Substitutions in a nanobody against a response regulatory domain

The target was a response regulatory domain-containing protein from unclassified Nitrososphaerota, possibly a single domain of the full protein. The site centred on one helix and a neighbouring strand.

Target sequence: MPRKKNILLIDPAPAASYMITMILKLNNFDVMPYSDPELAFSDFQKGVYDLILVDLEMKGINGFELYKRMRQIDDKVSVCFMTVLREKHLNEFKSSFPTFPSTRLVEKPVGTEDLLEILRLNLVDSE

Starting nanobody (VHH) sequence: QVQLQESGGGLVQAGGSLRLSCAASGSSISDFLMDWDRQAPGKQRELVATIPSSGTALYADSVKGRFTISRDNAKNTVYLQMNSLKPEDTAVYYCNALRLPPHRPPKEYWGQGTQVTVSS

Predicted structure:
Amino acid sequence: MPRKKNILLIDPAPAASYMITMILKLNNFDVMPYSDPELAFSDFQKGVYDLILVDLEMKGINGFELYKRMRQIDDKVSVCFMTVLREKHLNEFKSSFPTFPSTRLVEKPVGTEDLLEILRLNLVDSE
Amino acid sequence: QVQLQESGGGLVQAGGSLRLSCAASGSSISDFLMDWDRQAPGKQRELVATIPSSGTALYADSVKGRFTISRDNAKNTVYLQMNSLKPEDTAVYYCNALRLPPHRPPKEYWGQGTQVTVSS
């Protein structure tokens, strides 16, 4: 049996965090959900997680900057981002962060199949 | 600190029914995501059913239409009604509680499990 992939979920919205946790658990993932990005970073350790699933828009820190800080601790962990931003505001974000990996982005509200597809694609890359 | 105790497991013939209970103590479960997981020998633990504090329960495809998760917050208890049982439902069934308090690390609690055995 292949090992369950372990997901670090960082989403300050509790209802979304519980829903995503339920979906991932149903699809054979282990999940550690955090609502507070500062606590998620404080607890973060090398080698624990296969992928970080993180909301792009968070109070105090955006998800891409948080991921870059976490990569200083674990340079092998993969990432997927979630966003409610659309069109103009998303383009403004991308202009401010030109190295942002747009192909790792899923739009909220997250459909089950879209979430699972992007995770599977990016977990294969992390091996 | 939350403690979870499962009960209601046992031996049952295929096609039969069982009702599992998960009694919680120490704190109210009203704010928790409550799950039933199962693990058969030599297999990975899998989620069977999950019910949030408010909203719709979700089920693994293998049990949809046969199993029903419910919660009684006043009794601090979660149930799993298992109907039309099959030999492949044989496993240890675990209750799980997850809470995401603001500004604190997440809290997850597991019960010790109850054996369900379905004979052909």
């Amino acid at each position: 049996m292949p090992r369950k992939k372990n997901i670090l979920l960082i989403d300050p919205a509790p209802a979304a965090s519980y829903m995503i946790t339920m979906i991932l658990k149903l699809n054979n993932f282990d999940v550690m959900p955090y609502s507070d990005p500062e606590l998620a970073f404080s607890d973060f350790q090398k080698g624990v997680y296969d992928l970080i699933l993180v909301d792009l828009e968070m109070k105090g820190i955006n998800g891409f900057e948080l991921y870059k800080r976490m990569r200083q601790i674990d340079d092998k962990v993969s990432v997927c981002f979630m966003t409610v931003l659309r069109e103009k505001h998303l383009n403004e974000f991308k202009s401010s962060f030109p190295t942002f990996p747009s192909t790792r982005l899923v739009e909220k509200p997250v459909g089950t199949e879209d979430l699972l597809e992007i995770l599977r694609l990016n977990l294969v890359d992390s091996e | 600190q939350v403690q979870l105790q499962e009960s209601g497991g046992g031996l049952v013939q295929a096609g039969g029914s069982l009702r599992l209970s998960c009694a919680a103590s120490g704190s109210s479960i009203s704010d928790f995501l409550m799950d039933w997981d199962r693990q058969a020998p030599g297999k990975q633990r899998e989620l069977v059913a999950t019910i949030p504090s408010s909203g719709t329960a979700l089920y693994a495809d293998s049990v949809k239409g046969r199993f029903t998760i419910s919660r009684d917050n006043a009794k601090n208890t979660v149930y799993l009604q298992m109907n039309s049982l099959k030999p492949e439902d044989t496993a240890v069934y675990y209750c799980n509680a997850l809470r995401l308090p603001p500004h604190r690390p997440p809290k997850e609690y597991w019960g010790q499990g109850t054996q369900v055995t379905v004979s052909s």

The target helix presented Y18, M22, K25 and L26, and the strand presented M32, P33 and Y34, followed by a loop bearing S35 and D36. Numbering is sequential along each chain and follows no antibody scheme. All structures and binding effects described here were computed, and none is an experimental finding. Each design was made from the incumbent, the best nanobody up to that point.

1. The first substitution was R to G at position 99, in CDR3, where the arginine had grazed target Y18. It was predicted to impair binding and was dropped. G99 only brushed target P33, and packing on that residue passed from binder L100 to P101, suggesting that glycine let the loop shift.

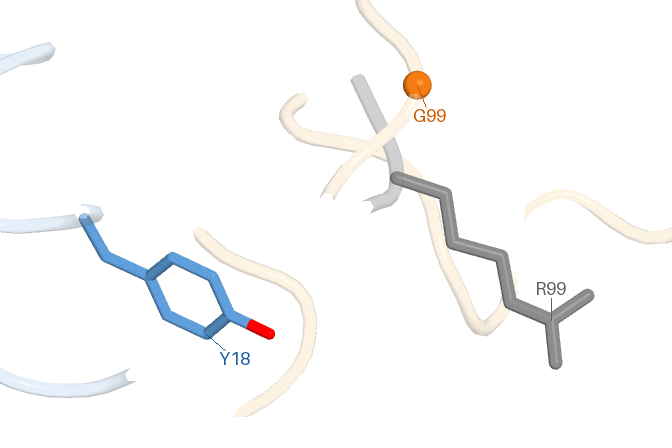
R to G at position 99 beside target Y18, with the old side chain in gray, the new in orange and the target in blue. Only one of the repeated predictions is pictured each time, with dashes for its possible hydrogen bonds; only those that persist from model to model count as bonds in the text.

2. Y to N at position 59 replaced a CDR2 tyrosine in faint contact with target L26. Predicted binding was essentially unchanged, and the incumbent stayed. N59 was equally peripheral, so the ring probably contributed little.

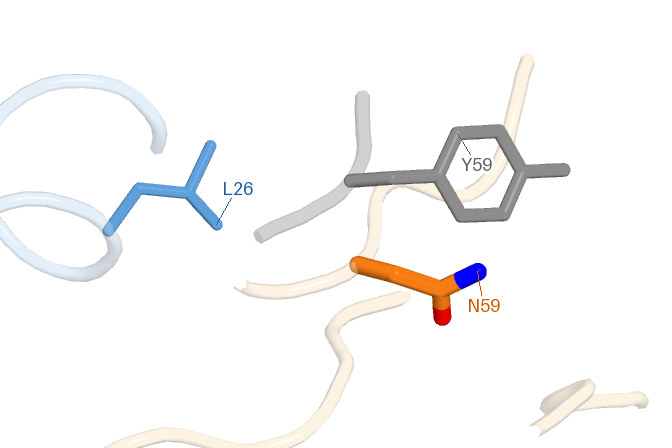
Y to N at position 59, with target L26.

3. This design combined D to L at position 31 (CDR1), Y to N at position 59 (CDR2) and L to W at position 98 (CDR3). D31 and Y59 had skimmed target Y18 and L26 respectively, while L98 had rested on target P33. The set was expected to reduce affinity sharply and was discarded. No reliable bound arrangement emerged. Since N59 alone had been tolerated, suspicion fell on the other substitutions or on the combination.

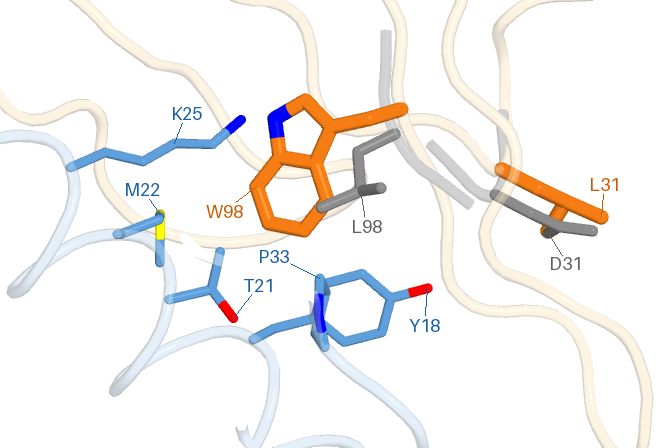
L to W at position 98 and D to L at position 31, with target Y18, T21, M22, K25 and P33.

4. L to P at position 33 (CDR1) came with R to K at position 99 and P to G at position 106 (both CDR3). L33 had lain against target Y18 and M22, R99 near target Y18, and P106 along target M32, P33 and Y34. Predicted binding was severely impaired, and none was kept. The complex could not be modelled with confidence. Disturbing the helix and strand contacts together was a plausible cause, though no single substitution could be blamed.

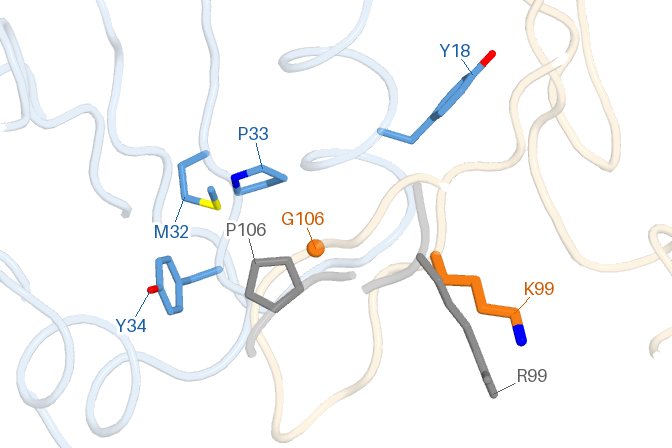
P to G at position 106 and R to K at position 99, with target Y18, M32, P33 and Y34.

5. L to V at position 33 shortened the CDR1 side chain covering target Y18 and M22. This was expected to reduce affinity, so leucine stayed. V33 held target M22 but lost Y18, and the salt bridge from binder E108 to target K25 disappeared. Valine apparently lacked the reach to span the patch.

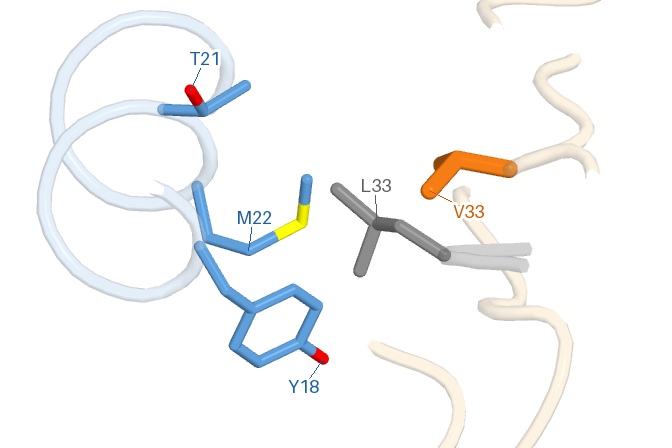
L to V at position 33, with target Y18, T21 and M22.

6. In CDR3, P to E at position 102 replaced a proline that just reached target S35. The design was predicted to bind about as well as the incumbent and was not adopted. Binder E102 and P101 gained backbone hydrogen bonds to target S35, perhaps merely replacing bonds to water.

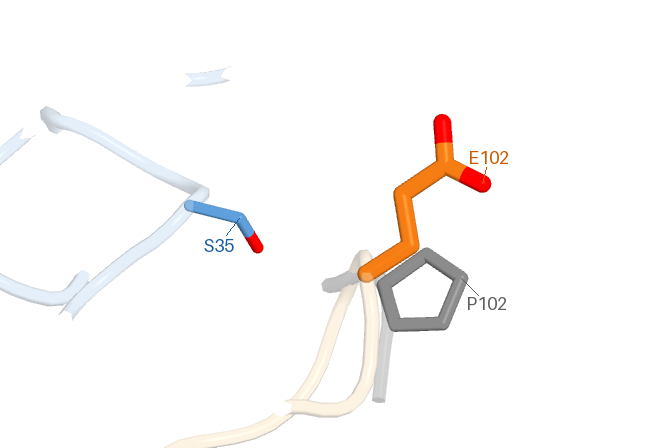
P to E at position 102, with target S35.

7. D to F at position 35 replaced the CDR1 aspartate that formed a salt bridge with target K25. A large loss of affinity was predicted, and the design was rejected. F35 lay against the lysine but could not balance its charge, which suggested that the ion pair mattered more than packing here.

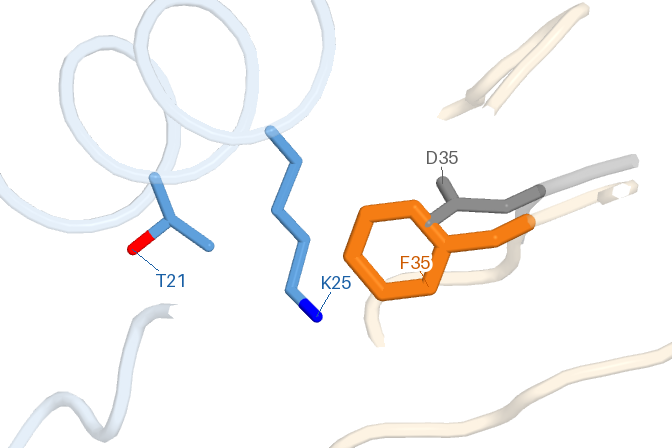
D to F at position 35, with target T21 and K25.

8. L to F at position 33 put a ring where the CDR1 leucine had met target Y18 and M22. It was predicted to impair binding greatly and was set aside. F33 kept those contacts and added target T21 and K25, but binder E108 lost its salt bridge to that lysine. Taken with the valine result, this implied a space sized for leucine.

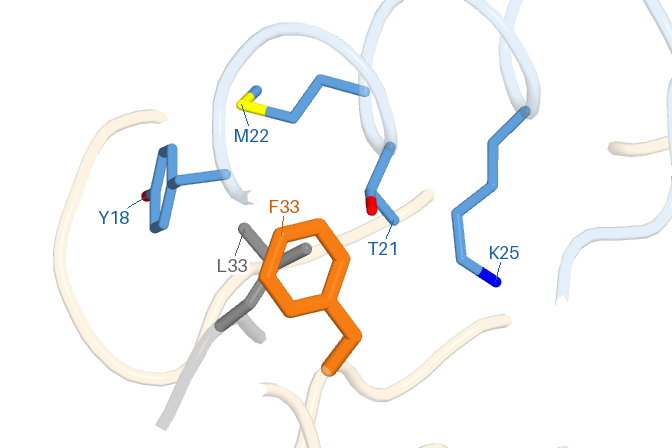
L to F at position 33, with target Y18, T21, M22 and K25.

9. T to I at position 56 altered a CDR2 residue at the fringe of target M22. Expected affinity hardly moved, and threonine remained. I56 was just as marginal, probably too distant to bury its added hydrophobic surface.

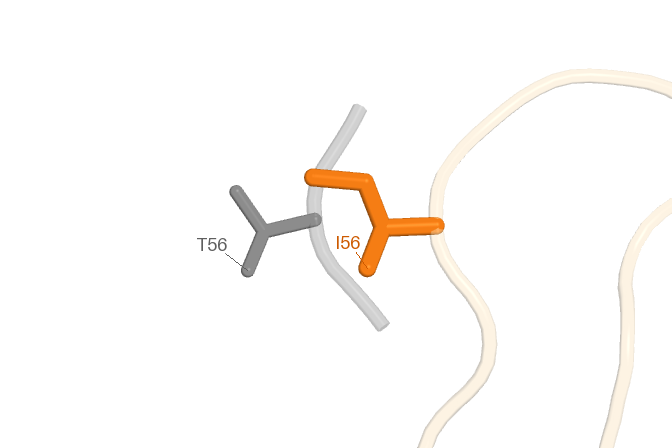
T to I at position 56, with no target residue close enough to draw.

10. S to P at position 53 changed a CDR2 serine that had no persistent contact with the target. The substitution was predicted to improve binding, and this design became the incumbent. P53 settled against target Y18, binder D31 gained a backbone hydrogen bond to that tyrosine, and binder L33 reached target T21. Proline rings pair well with aromatic faces, and this one may also have steadied the loop.

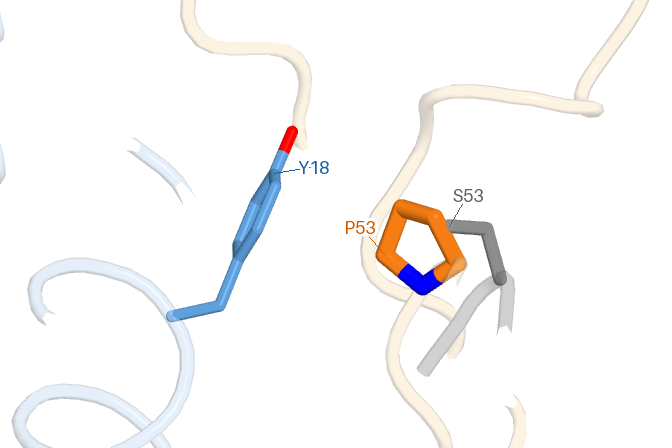
S to P at position 53, with target Y18.

11. CDR3 received L to I at position 98, R to K at position 104 and P to Y at position 105. L98 had rested on target P33, while R104 had brushed target L39, and P105 target L39 and D43. Together they were expected to reduce affinity and were not carried forward. I98 retained target P33, K104 formed a salt bridge with target D36, and Y105 leaned on target L39. These seemingly useful contacts did not explain the loss.

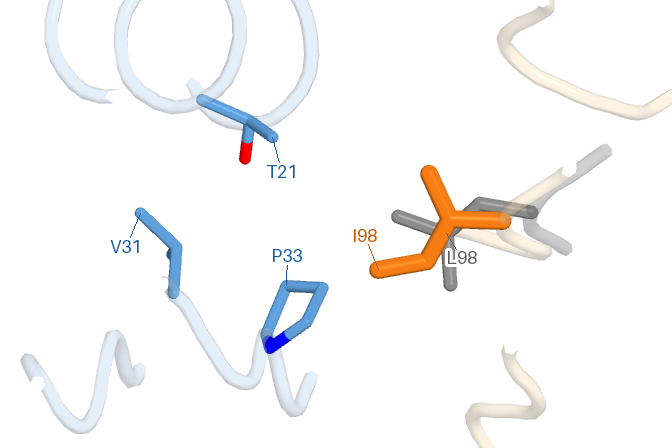
L to I at position 98, with target T21, V31 and P33.

12. T to Q at position 50 lengthened a CDR2 residue lying on target M22. No appreciable change in binding was predicted, so the incumbent stood. Q50 kept that contact. Shifts elsewhere may have cancelled out, including a salt bridge gained between binder R45 and target D30 and packing lost between binder L58 and target L26.

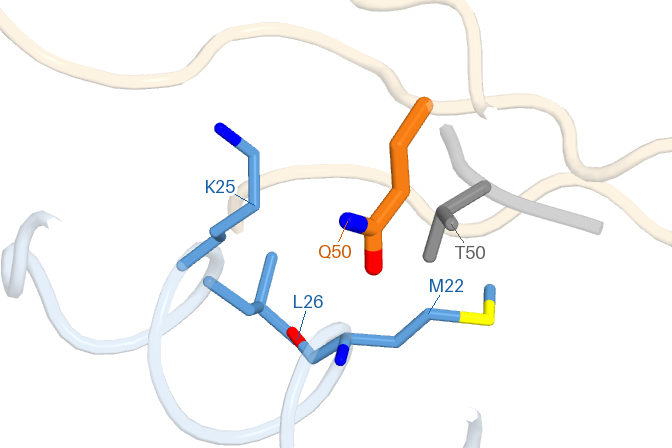
T to Q at position 50, with target M22, K25 and L26.

13. L to F at position 58 enlarged the CDR2 side chain over target M22 and L26. Predicted affinity fell, and leucine was retained. F58 touched the same residues, but binder L33 moved off target Y18 and T21 and onto K25. The ring may have nudged the nanobody out of its fit on the helix.

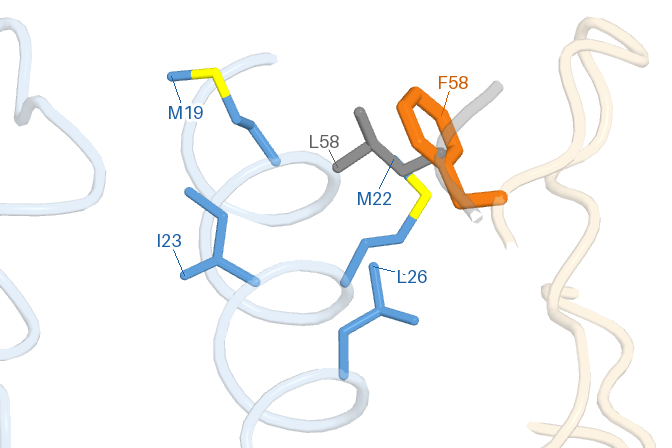
L to F at position 58, with target M19, M22, I23 and L26.

14. P to M at position 52 replaced a CDR2 proline seated on target M22. This was predicted to impair binding and was dropped. M52 reached target A15 and Y18 as well as M22, so its bulk or flexibility presumably cost more than the wider contact returned.

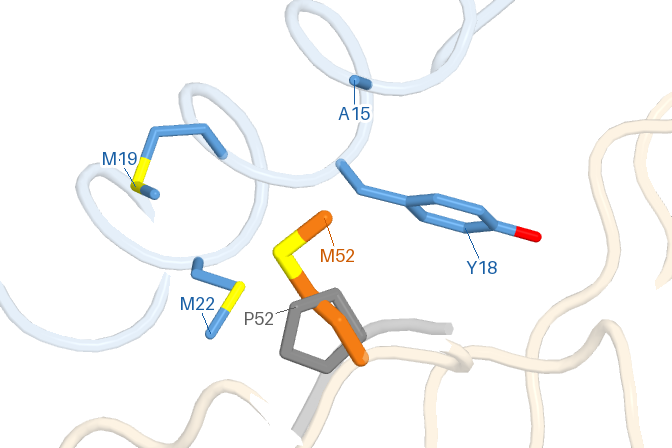
P to M at position 52, with target A15, Y18, M19 and M22.

15. Y to K at position 59 placed a charge where the CDR2 tyrosine had grazed target L26. Affinity was expected to stay about level, and the incumbent was unchanged. K59 also made only glancing contact, which, as with asparagine, pointed to a tolerant edge position.

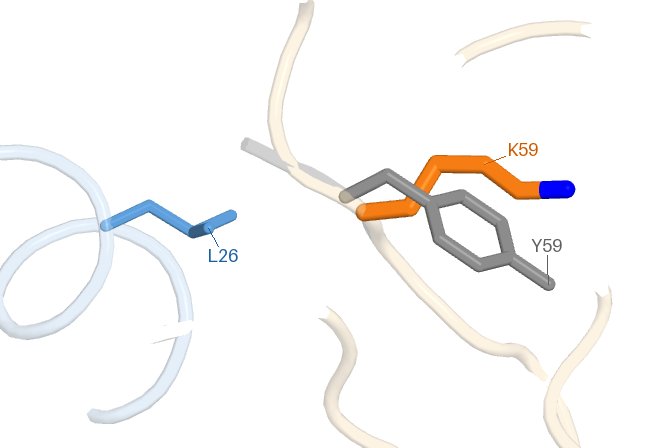
Y to K at position 59, with target L26.

16. L to F at position 100 enlarged the CDR3 residue between target Y18 and P33. It was expected to enhance affinity and joined P53 in the incumbent. F100 kept both contacts, added target S17 and made a backbone hydrogen bond to target S35. The ring probably filled the space between helix and strand more fully, and the gain came despite loss of the salt bridge from binder E108 to target K25.

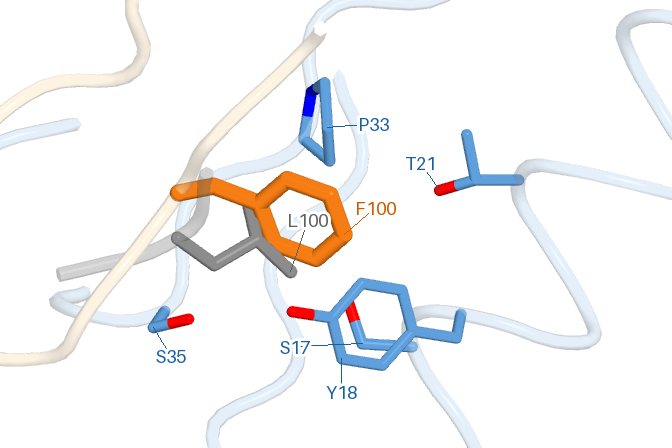
L to F at position 100, with target S17, Y18, T21, P33 and S35.

17. P to R at position 102 exchanged the CDR3 proline at the edge of target S35. The predicted effect on binding was negligible, and proline stayed. R102 skimmed target S35 and D36 without forming a salt bridge. With either charge tolerated, this side chain seemed to matter little.

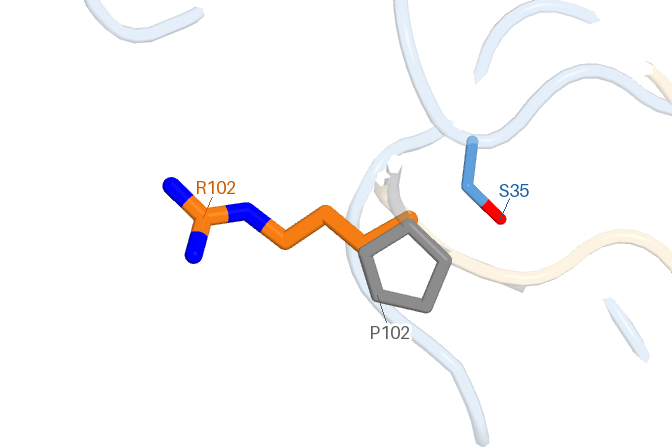
P to R at position 102, with target S35.

18. P to A at position 52 (CDR2) was combined with P to G at position 101 and E to D at position 108 (both CDR3). In the incumbent, P52 lay against target Y18 and M22, while P101 and E108 lightly touched target S35 and K25 respectively. The design was predicted to improve binding, and all three were kept. A52 preserved the helix contacts, G101 remained marginal, D108 had no lasting target contact, and binder F100 lost its hydrogen bond to target S35. The contacts did not account for the gain, and no substitution could be credited alone.

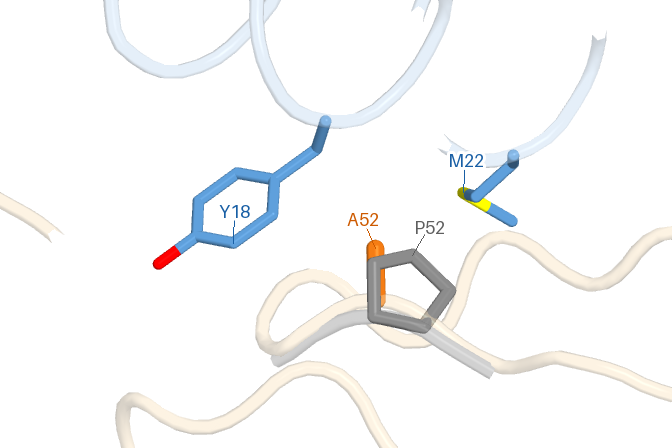
P to A at position 52, with target Y18 and M22.

Design 18 was the best overall, carrying A52, P53, F100, G101 and D108. It was predicted to bind far better than the starting nanobody, and its interface was modelled with confidence.

Final sequence: QVQLQESGGGLVQAGGSLRLSCAASGSSISDFLMDWDRQAPGKQRELVATIAPSGTALYADSVKGRFTISRDNAKNTVYLQMNSLKPEDTAVYYCNALRFGPHRPPKDYWGQGTQVTVSS

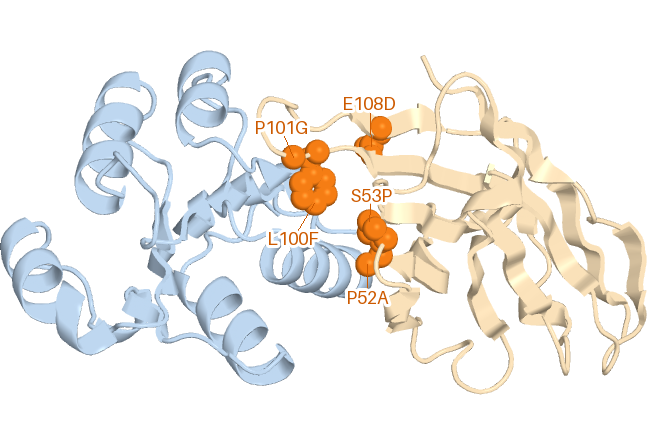
The final complex, with the target in pale blue, the nanobody in pale orange and the side chains that differ from the start as orange spheres.

The predictions favored a closely fitted, largely hydrophobic cover for the target helix. Binder L33, A52, P53 and F100 surrounded target Y18, which also made a backbone hydrogen bond with binder D31. Binder T50 and L58 covered target M22 and L26, with framework L47 against target K25 and L26. On the other side, binder L98, F100 and P106 met target P33, and binder H103 hydrogen-bonded to target D36. The clearest preferences were proline at position 53, phenylalanine at 100, leucine at 33 and 58, and aspartate at 35 to pair with target K25. The salt bridge from binder position 108 appeared dispensable, and position 52 seemed to suit a compact residue.

The predictions argued against replacing the charge at binder position 35 with a hydrophobic ring, resizing 33, adding bulk at 52 or 58, and placing glycine at 99. The single substitutions tried at 50, 56, 59 and 102 made little difference. Extra contacts alone were a poor guide to predicted affinity: the same change from leucine to phenylalanine helped between helix and strand and hurt on the face of the helix.